Substitutions in a nanobody designed against an MmcQ/YjbR family protein

The target was an MmcQ/YjbR family DNA-binding protein from a Candidatus Bathyarchaeota archaeon: MKTTTKKAKLIKIDPRFERVAADYTGDPSVKRGRMFSSENVLSVNGKIFAMLNKGRFVLKLPKERVDQLVSQRLGLNWGPGPRRLMKEWVAIESTKPSWVELAREAYEFVKEPRS

The starting binder was a 121-residue nanobody (VHH): EVQLVESGGGLVQAGGSLRLSCAASGRTGDAYSYGWFRQAPGKERTFVARIFPYTGFTYYADSVKGRFTISRDNAKNTVYLQMNSLKPEDTAIYYCAATSYRRGRPPLRYWGQGTQVTVSS

The site covered the target's helical stretch from Glu101 to Phe109 and the following loop with Glu112 and Arg114, plus patches from Arg19 to Asp27 and from Pro62 to Gln68. Numbering is sequential along each chain and follows no antibody scheme. All structures and binding outcomes here were computed, not measured. Each trial was built on the best design up to that point, called the working design.

Trial 1. Once p.Ser33Lys + p.Tyr59Leu was in the sequence, predicted affinity was far lower. Binder Ser33, in CDR1, had hydrogen-bonded to target Glu108. Binder Tyr59, in CDR2, had rested against target Pro62, Phe109 and Arg114 and hydrogen-bonded to the Phe109 backbone. No reliable complex emerged, so crowding by the long lysine and loss of the tyrosine contacts were only possible explanations.

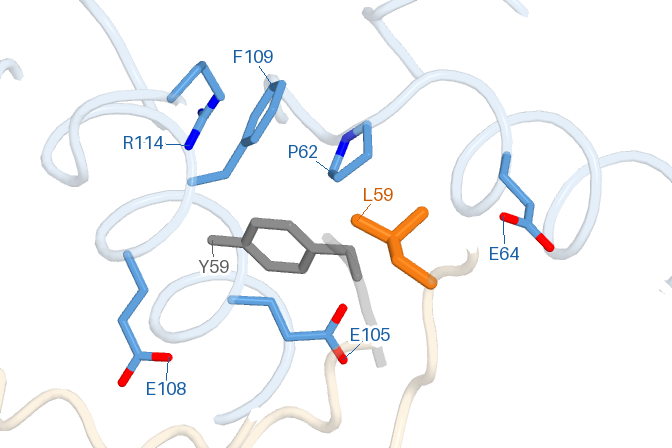
Binder p.Tyr59Leu, with the old side chain in gray, the new one in orange, and target residues including Pro62, Phe109 and Arg114 in blue. Each close-up shows one of several predicted models, with close polar atoms joined by dashes; the text counts only contacts that most of the models share.

Trial 2. With p.Tyr59Asp + p.Gly104His present, the binder's hold was predicted to loosen. The nanobody sat differently, and its Asp59 met target Gln68 in place of Pro62, Phe109 and Arg114. In CDR3, Gly104 had shared a backbone-to-backbone hydrogen bond with target Ala22, whereas His104 bonded to target Lys60 and, through its backbone, to Glu88. The new contacts apparently did not make up for the old arrangement.

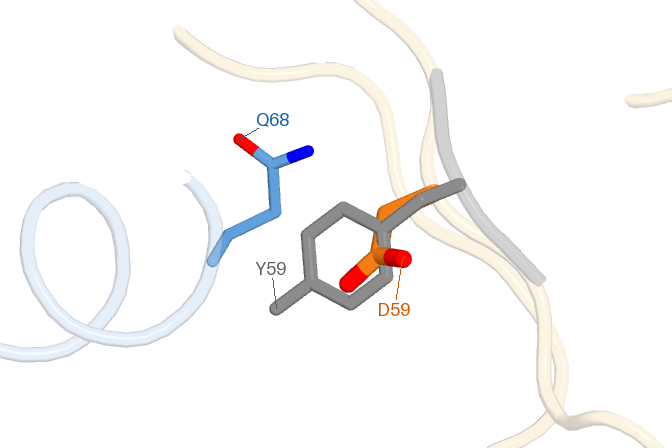
Binder p.Tyr59Asp beside target Gln68, with the old binder laid onto the new pose.

Trial 3. The binder with p.Phe57Arg + p.Arg103Phe was expected to bind far less avidly than the working design. Phe57, in CDR2, had lain against target Pro62, Glu64 and Arg65, while Arg103, in CDR3, had touched the like-charged target Arg19. The variant could not be placed with confidence. Any relief from removing that repulsion was presumably outweighed, perhaps by losing the ring at binder position 57.

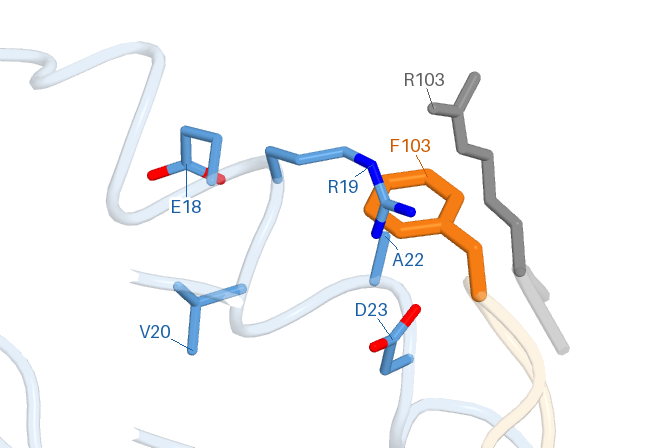
Binder p.Arg103Phe near target Arg19, Ala22 and Asp23, with the variant laid onto the earlier pose.

Trial 4. Once p.Phe57Lys was introduced alone, computed affinity dropped sharply. No dependable binding mode was found, and this time a single substitution was responsible. A phenyl ring offers a flat, nonpolar surface to target Pro62 and the aliphatic parts of Glu64 and Arg65, and a flexible, charged lysine probably could not reproduce that fit.

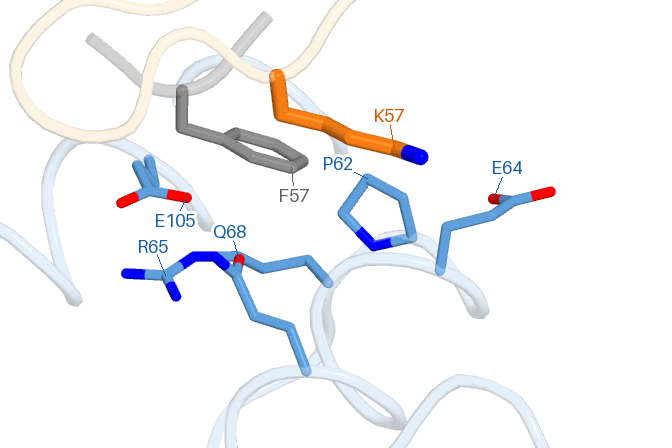
Binder p.Phe57Lys with target Pro62, Glu64, Arg65, Gln68 and Glu105.

Trial 5. With p.Phe57Asp + p.Tyr101Asn in place, the modelled hold loosened greatly. Binder Tyr101, in CDR3, had nestled against target Arg104, Tyr107 and Glu108, with a hydrogen bond to Glu108. Both it and binder Phe57 became short polar residues, and the complex was no longer well defined. Lost aromatic surface was a plausible cause, though the two effects could not be separated.

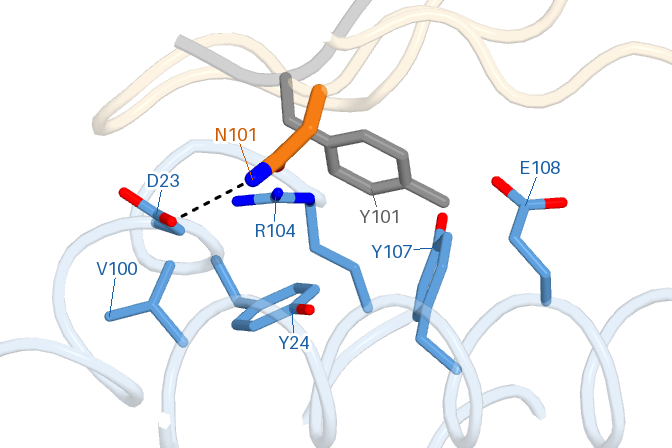
Binder p.Tyr101Asn among target residues including Arg104, Tyr107 and Glu108.

Trial 6. The binder carrying p.Arg50Thr + p.Phe57Val was predicted to bind much less avidly than the working design. Arg50, in CDR2, had formed a salt bridge with target Glu108, for which threonine has neither the charge nor the reach. Valine kept binder position 57 nonpolar but offered less surface. Without a trustworthy model of the variant, either loss could have explained the result.

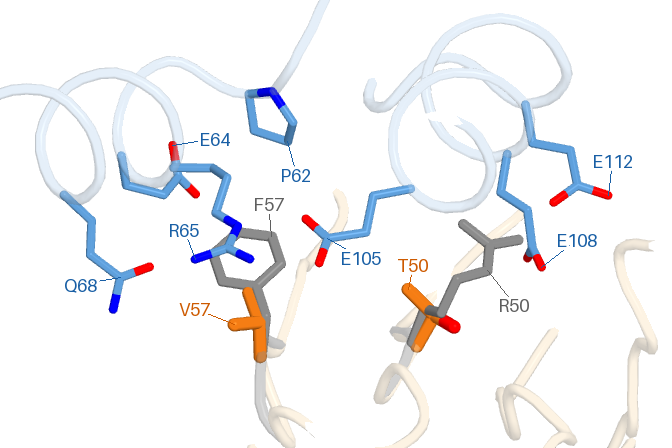
Binder p.Arg50Thr + p.Phe57Val laid onto the earlier pose, near target Pro62, Arg65, Glu108 and Glu112.

Trial 7. Once p.Thr55Ser + p.Arg109Glu was in the sequence, expected affinity was far lower. Thr55, in CDR2, had hydrogen-bonded to target Glu105, and Arg109, in CDR3, had formed salt bridges with target Glu108 and Glu112. The new contacts could not be established. Serine retains a hydroxyl, so the charge reversal beside those glutamates was the likelier cause, though it was not tested alone.

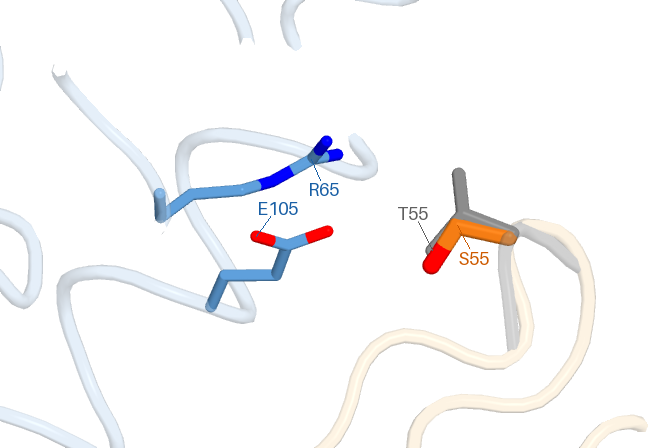
Binder p.Thr55Ser near target Arg65 and Glu105, with the variant laid onto the earlier pose.

Trial 8. With p.Tyr59Phe + p.Arg103Glu present, the binder's hold was predicted to tighten. Binder Glu103 formed a salt bridge with target Arg19, where two positive charges had faced each other, and also touched target Ala22. Binder Phe59 stayed against target Pro62 and Phe109 but lost the hydrogen bond and the contact with target Arg114. Turning repulsion into attraction was the natural reading, although neither substitution was isolated. Both entered the working design.

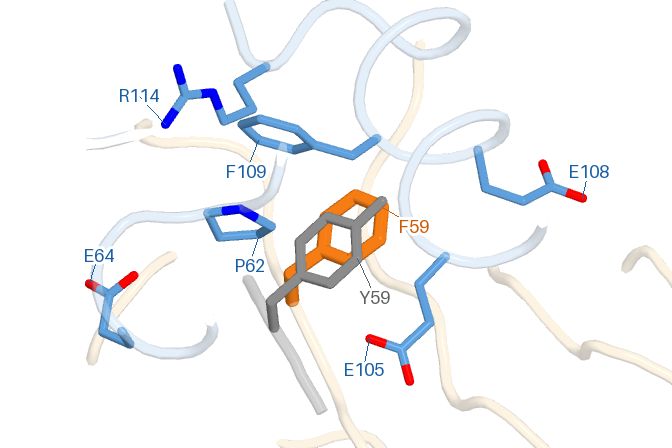
Binder p.Tyr59Phe with target residues including Pro62, Phe109 and Arg114.

Trial 9. The binder with p.Tyr54His + p.Phe57Glu was expected to bind far less avidly than the updated working design. Tyr54, in CDR2, had leaned on target Glu101, and binder Phe57 had contacted target Pro62, Arg65 and Glu105. No convincing complex remained. Large losses had now accompanied both positive and negative residues at binder position 57, suggesting that the missing ring mattered more than the sign of the charge.

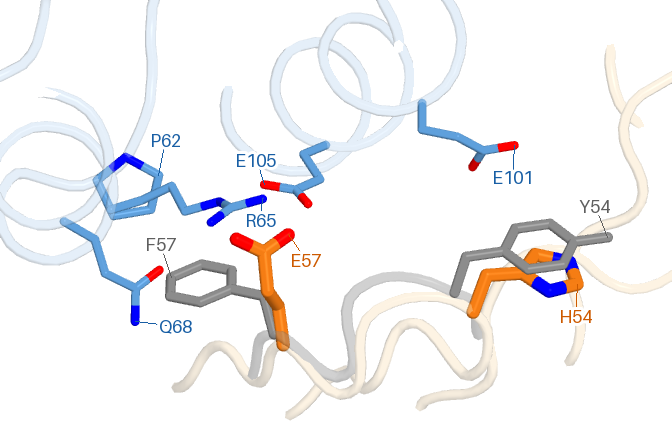
Binder p.Tyr54His + p.Phe57Glu laid onto the earlier pose, near target Pro62, Arg65, Glu101 and Glu105.

Trial 10. Once p.Tyr101Ile + p.Pro106His was introduced, predicted affinity fell steeply. Binder Ile101 touched target Tyr24 and Tyr107, but lacked the tyrosine's contacts with target Arg104 and Glu108, including the hydrogen bond. Binder His106 met target Pro28, where proline had covered Gly26 and Asp27. Elsewhere, binder Glu103 lost its salt bridge to target Arg19, and binder Asp62 lost its backbone bond to target Arg114. Binder Ser33 regained a hydrogen bond to target Glu108, but the disturbance seemed to have spread across the interface.

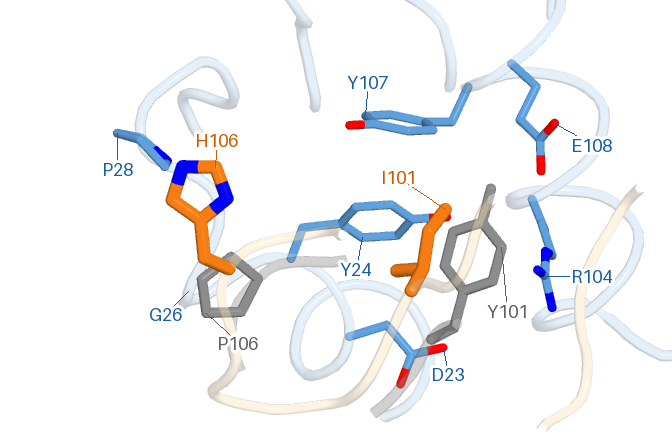
Binder p.Tyr101Ile + p.Pro106His with target residues including Tyr24, Gly26, Pro28, Tyr107 and Glu108.

Trial 11. With p.Phe52Arg + p.Gly104Tyr in place, the computed hold became much looser. Phe52, in CDR2, had lain across target Glu105 and Glu108, so arginine might have looked like a good charge match, yet the variant had no reliable placement. The ring may have supplied a shape that arginine could not, or tyrosine may have distorted the CDR3 backbone where Gly104 had bonded to target Ala22.

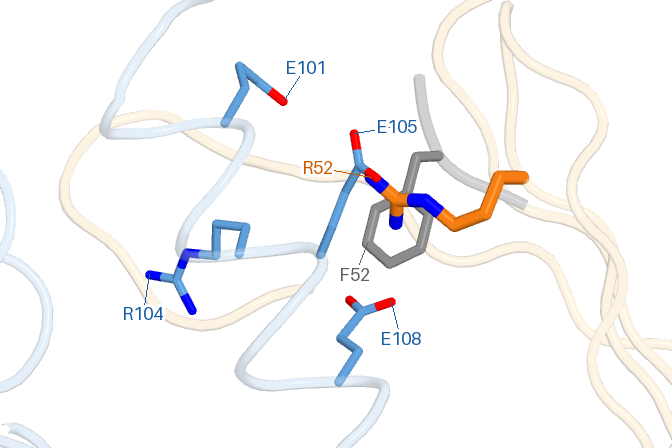
Binder p.Phe52Arg with target Glu101, Arg104, Glu105 and Glu108.

Trial 12. The binder carrying p.Arg50Lys + p.Phe52Glu was predicted to bind far less avidly than the working design. Lysine preserved the charge of binder Arg50, but not the guanidinium group that had paired with target Glu108. Glutamate replaced the ring of binder Phe52 beside target Glu105 and Glu108. Lost packing and charge repulsion were both plausible, but the complex was too uncertain to confirm either.

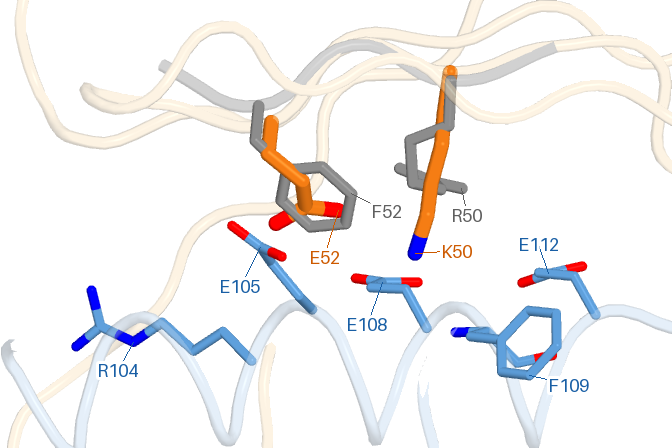
Binder p.Arg50Lys + p.Phe52Glu laid onto the earlier pose, near target Glu105, Glu108 and Glu112.

Trial 13. Once p.Phe59Tyr + p.Arg102His was in the sequence, predicted affinity was higher. Binder Tyr59 recovered its hydrogen bond to the backbone of target Phe109, while His102, like the CDR3 arginine before it, only grazed target Ala22 and Asp23. Binder Ser33 gained a hydrogen bond to target Glu108, and binder Thr55 and Phe57 lost their contacts with target Glu105. The restored hydroxyl may have helped, but swaps in both directions at position 59 had accompanied gains, so its contribution stayed unclear. Both substitutions were carried forward.

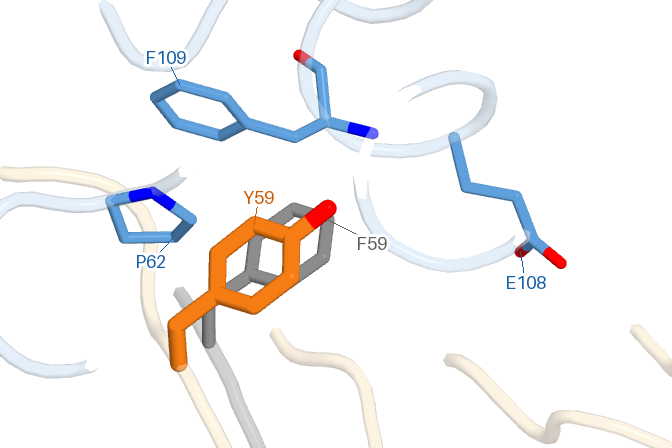
Binder p.Phe59Tyr with target Pro62, Glu108 and Phe109.

Trial 14. With p.Phe57Tyr + p.Gly104Leu present, the binder's hold was expected to loosen greatly. Binder Phe57 had rested on target Pro62 and Arg65, and tyrosine added only a hydroxyl, yet no credible binding mode resulted. That hydroxyl may have fitted poorly, or leucine may have disrupted the backbone bond to target Ala22. Glycine can adopt conformations that other residues resist, which would also fit the earlier histidine and tyrosine results at binder position 104.

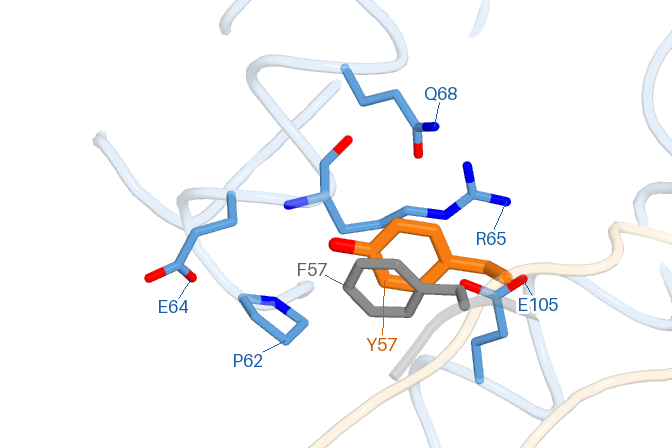
Binder p.Phe57Tyr with target residues including Pro62, Glu64 and Arg65.

Trial 15. The binder with p.Tyr54Ser was predicted to bind more avidly than the working design. The tyrosine had touched target Glu101, whereas serine made no lasting contact. Binder Tyr32, in CDR1, now settled against target Glu101 and Arg104, and framework Asp62 against target Arg114. Binder Glu103 lost contact with target Ala22, and binder Arg109 lost its salt bridge to target Glu108. The benefit therefore seemed indirect, perhaps because the smaller residue made room for Tyr32. Ser54 joined the working design.

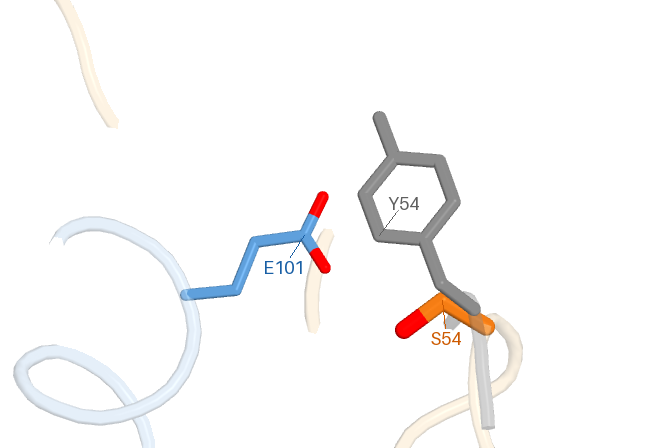
Binder p.Tyr54Ser beside target Glu101.

Trial 16. Once p.Arg50Glu + p.Gly104Pro was introduced, computed affinity was far lower. Binder Arg50 had been forming salt bridges with target Glu108 and Glu112, which a glutamate would be expected to repel. Proline restricts the backbone and lacks an amide hydrogen, so it may also have broken the bond between binder position 104 and target Ala22. No dependable complex was available to distinguish these effects.

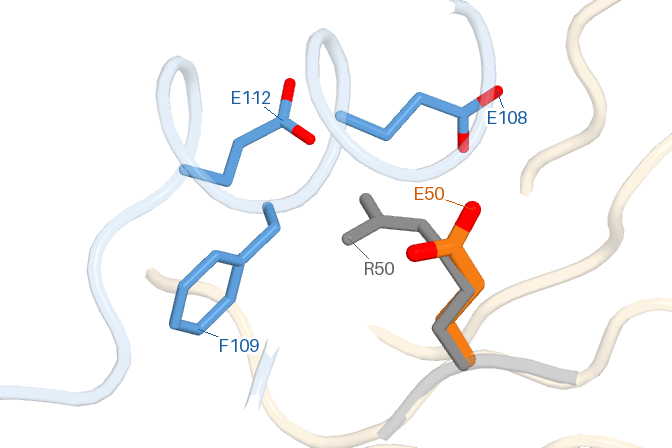
Binder p.Arg50Glu near target Glu108, Phe109 and Glu112, with the variant laid onto the earlier pose.

The best design overall came from trial 15 and differed from the start by p.Tyr54Ser + p.Arg102His + p.Arg103Glu, position 59 having returned to tyrosine. It was predicted to bind far better than the starting nanobody, and its interface was modelled with confidence.

Its sequence was: EVQLVESGGGLVQAGGSLRLSCAASGRTGDAYSYGWFRQAPGKERTFVARIFPSTGFTYYADSVKGRFTISRDNAKNTVYLQMNSLKPEDTAIYYCAATSYHEGRPPLRYWGQGTQVTVSS

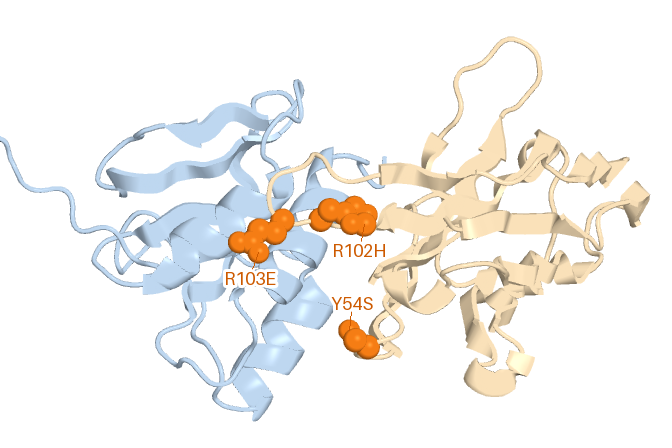
The whole final complex, with the target in pale blue, the binder in pale orange and the side chains that differ from the start as orange spheres.

Taken together, the predictions favored a binder that matched the target's charges patch by patch. Binder Arg50 and Arg109 served the acidic patch at target Glu108 and Glu112, binder Glu103 paired with target Arg19, and framework Lys65 with target Glu64. Around these pairs, the favored side chains were aromatic: binder Phe57 against target Pro62 and Arg65, Phe52 against target Glu105, tyrosine or phenylalanine at position 59 against target Pro62 and Phe109, and Tyr101 against target Arg104, Tyr107 and Glu108. The best design also had compact residues at binder Ser33, Ser54, Gly104 and Pro106.

The predictions argued against replacing those rings with charged or smaller side chains, putting acids opposite the target's glutamates, or substituting binder Gly104. Only the preferences for Phe57 over lysine and Ser54 over tyrosine came from single substitutions. The rest were inferred from paired changes and modelled contacts.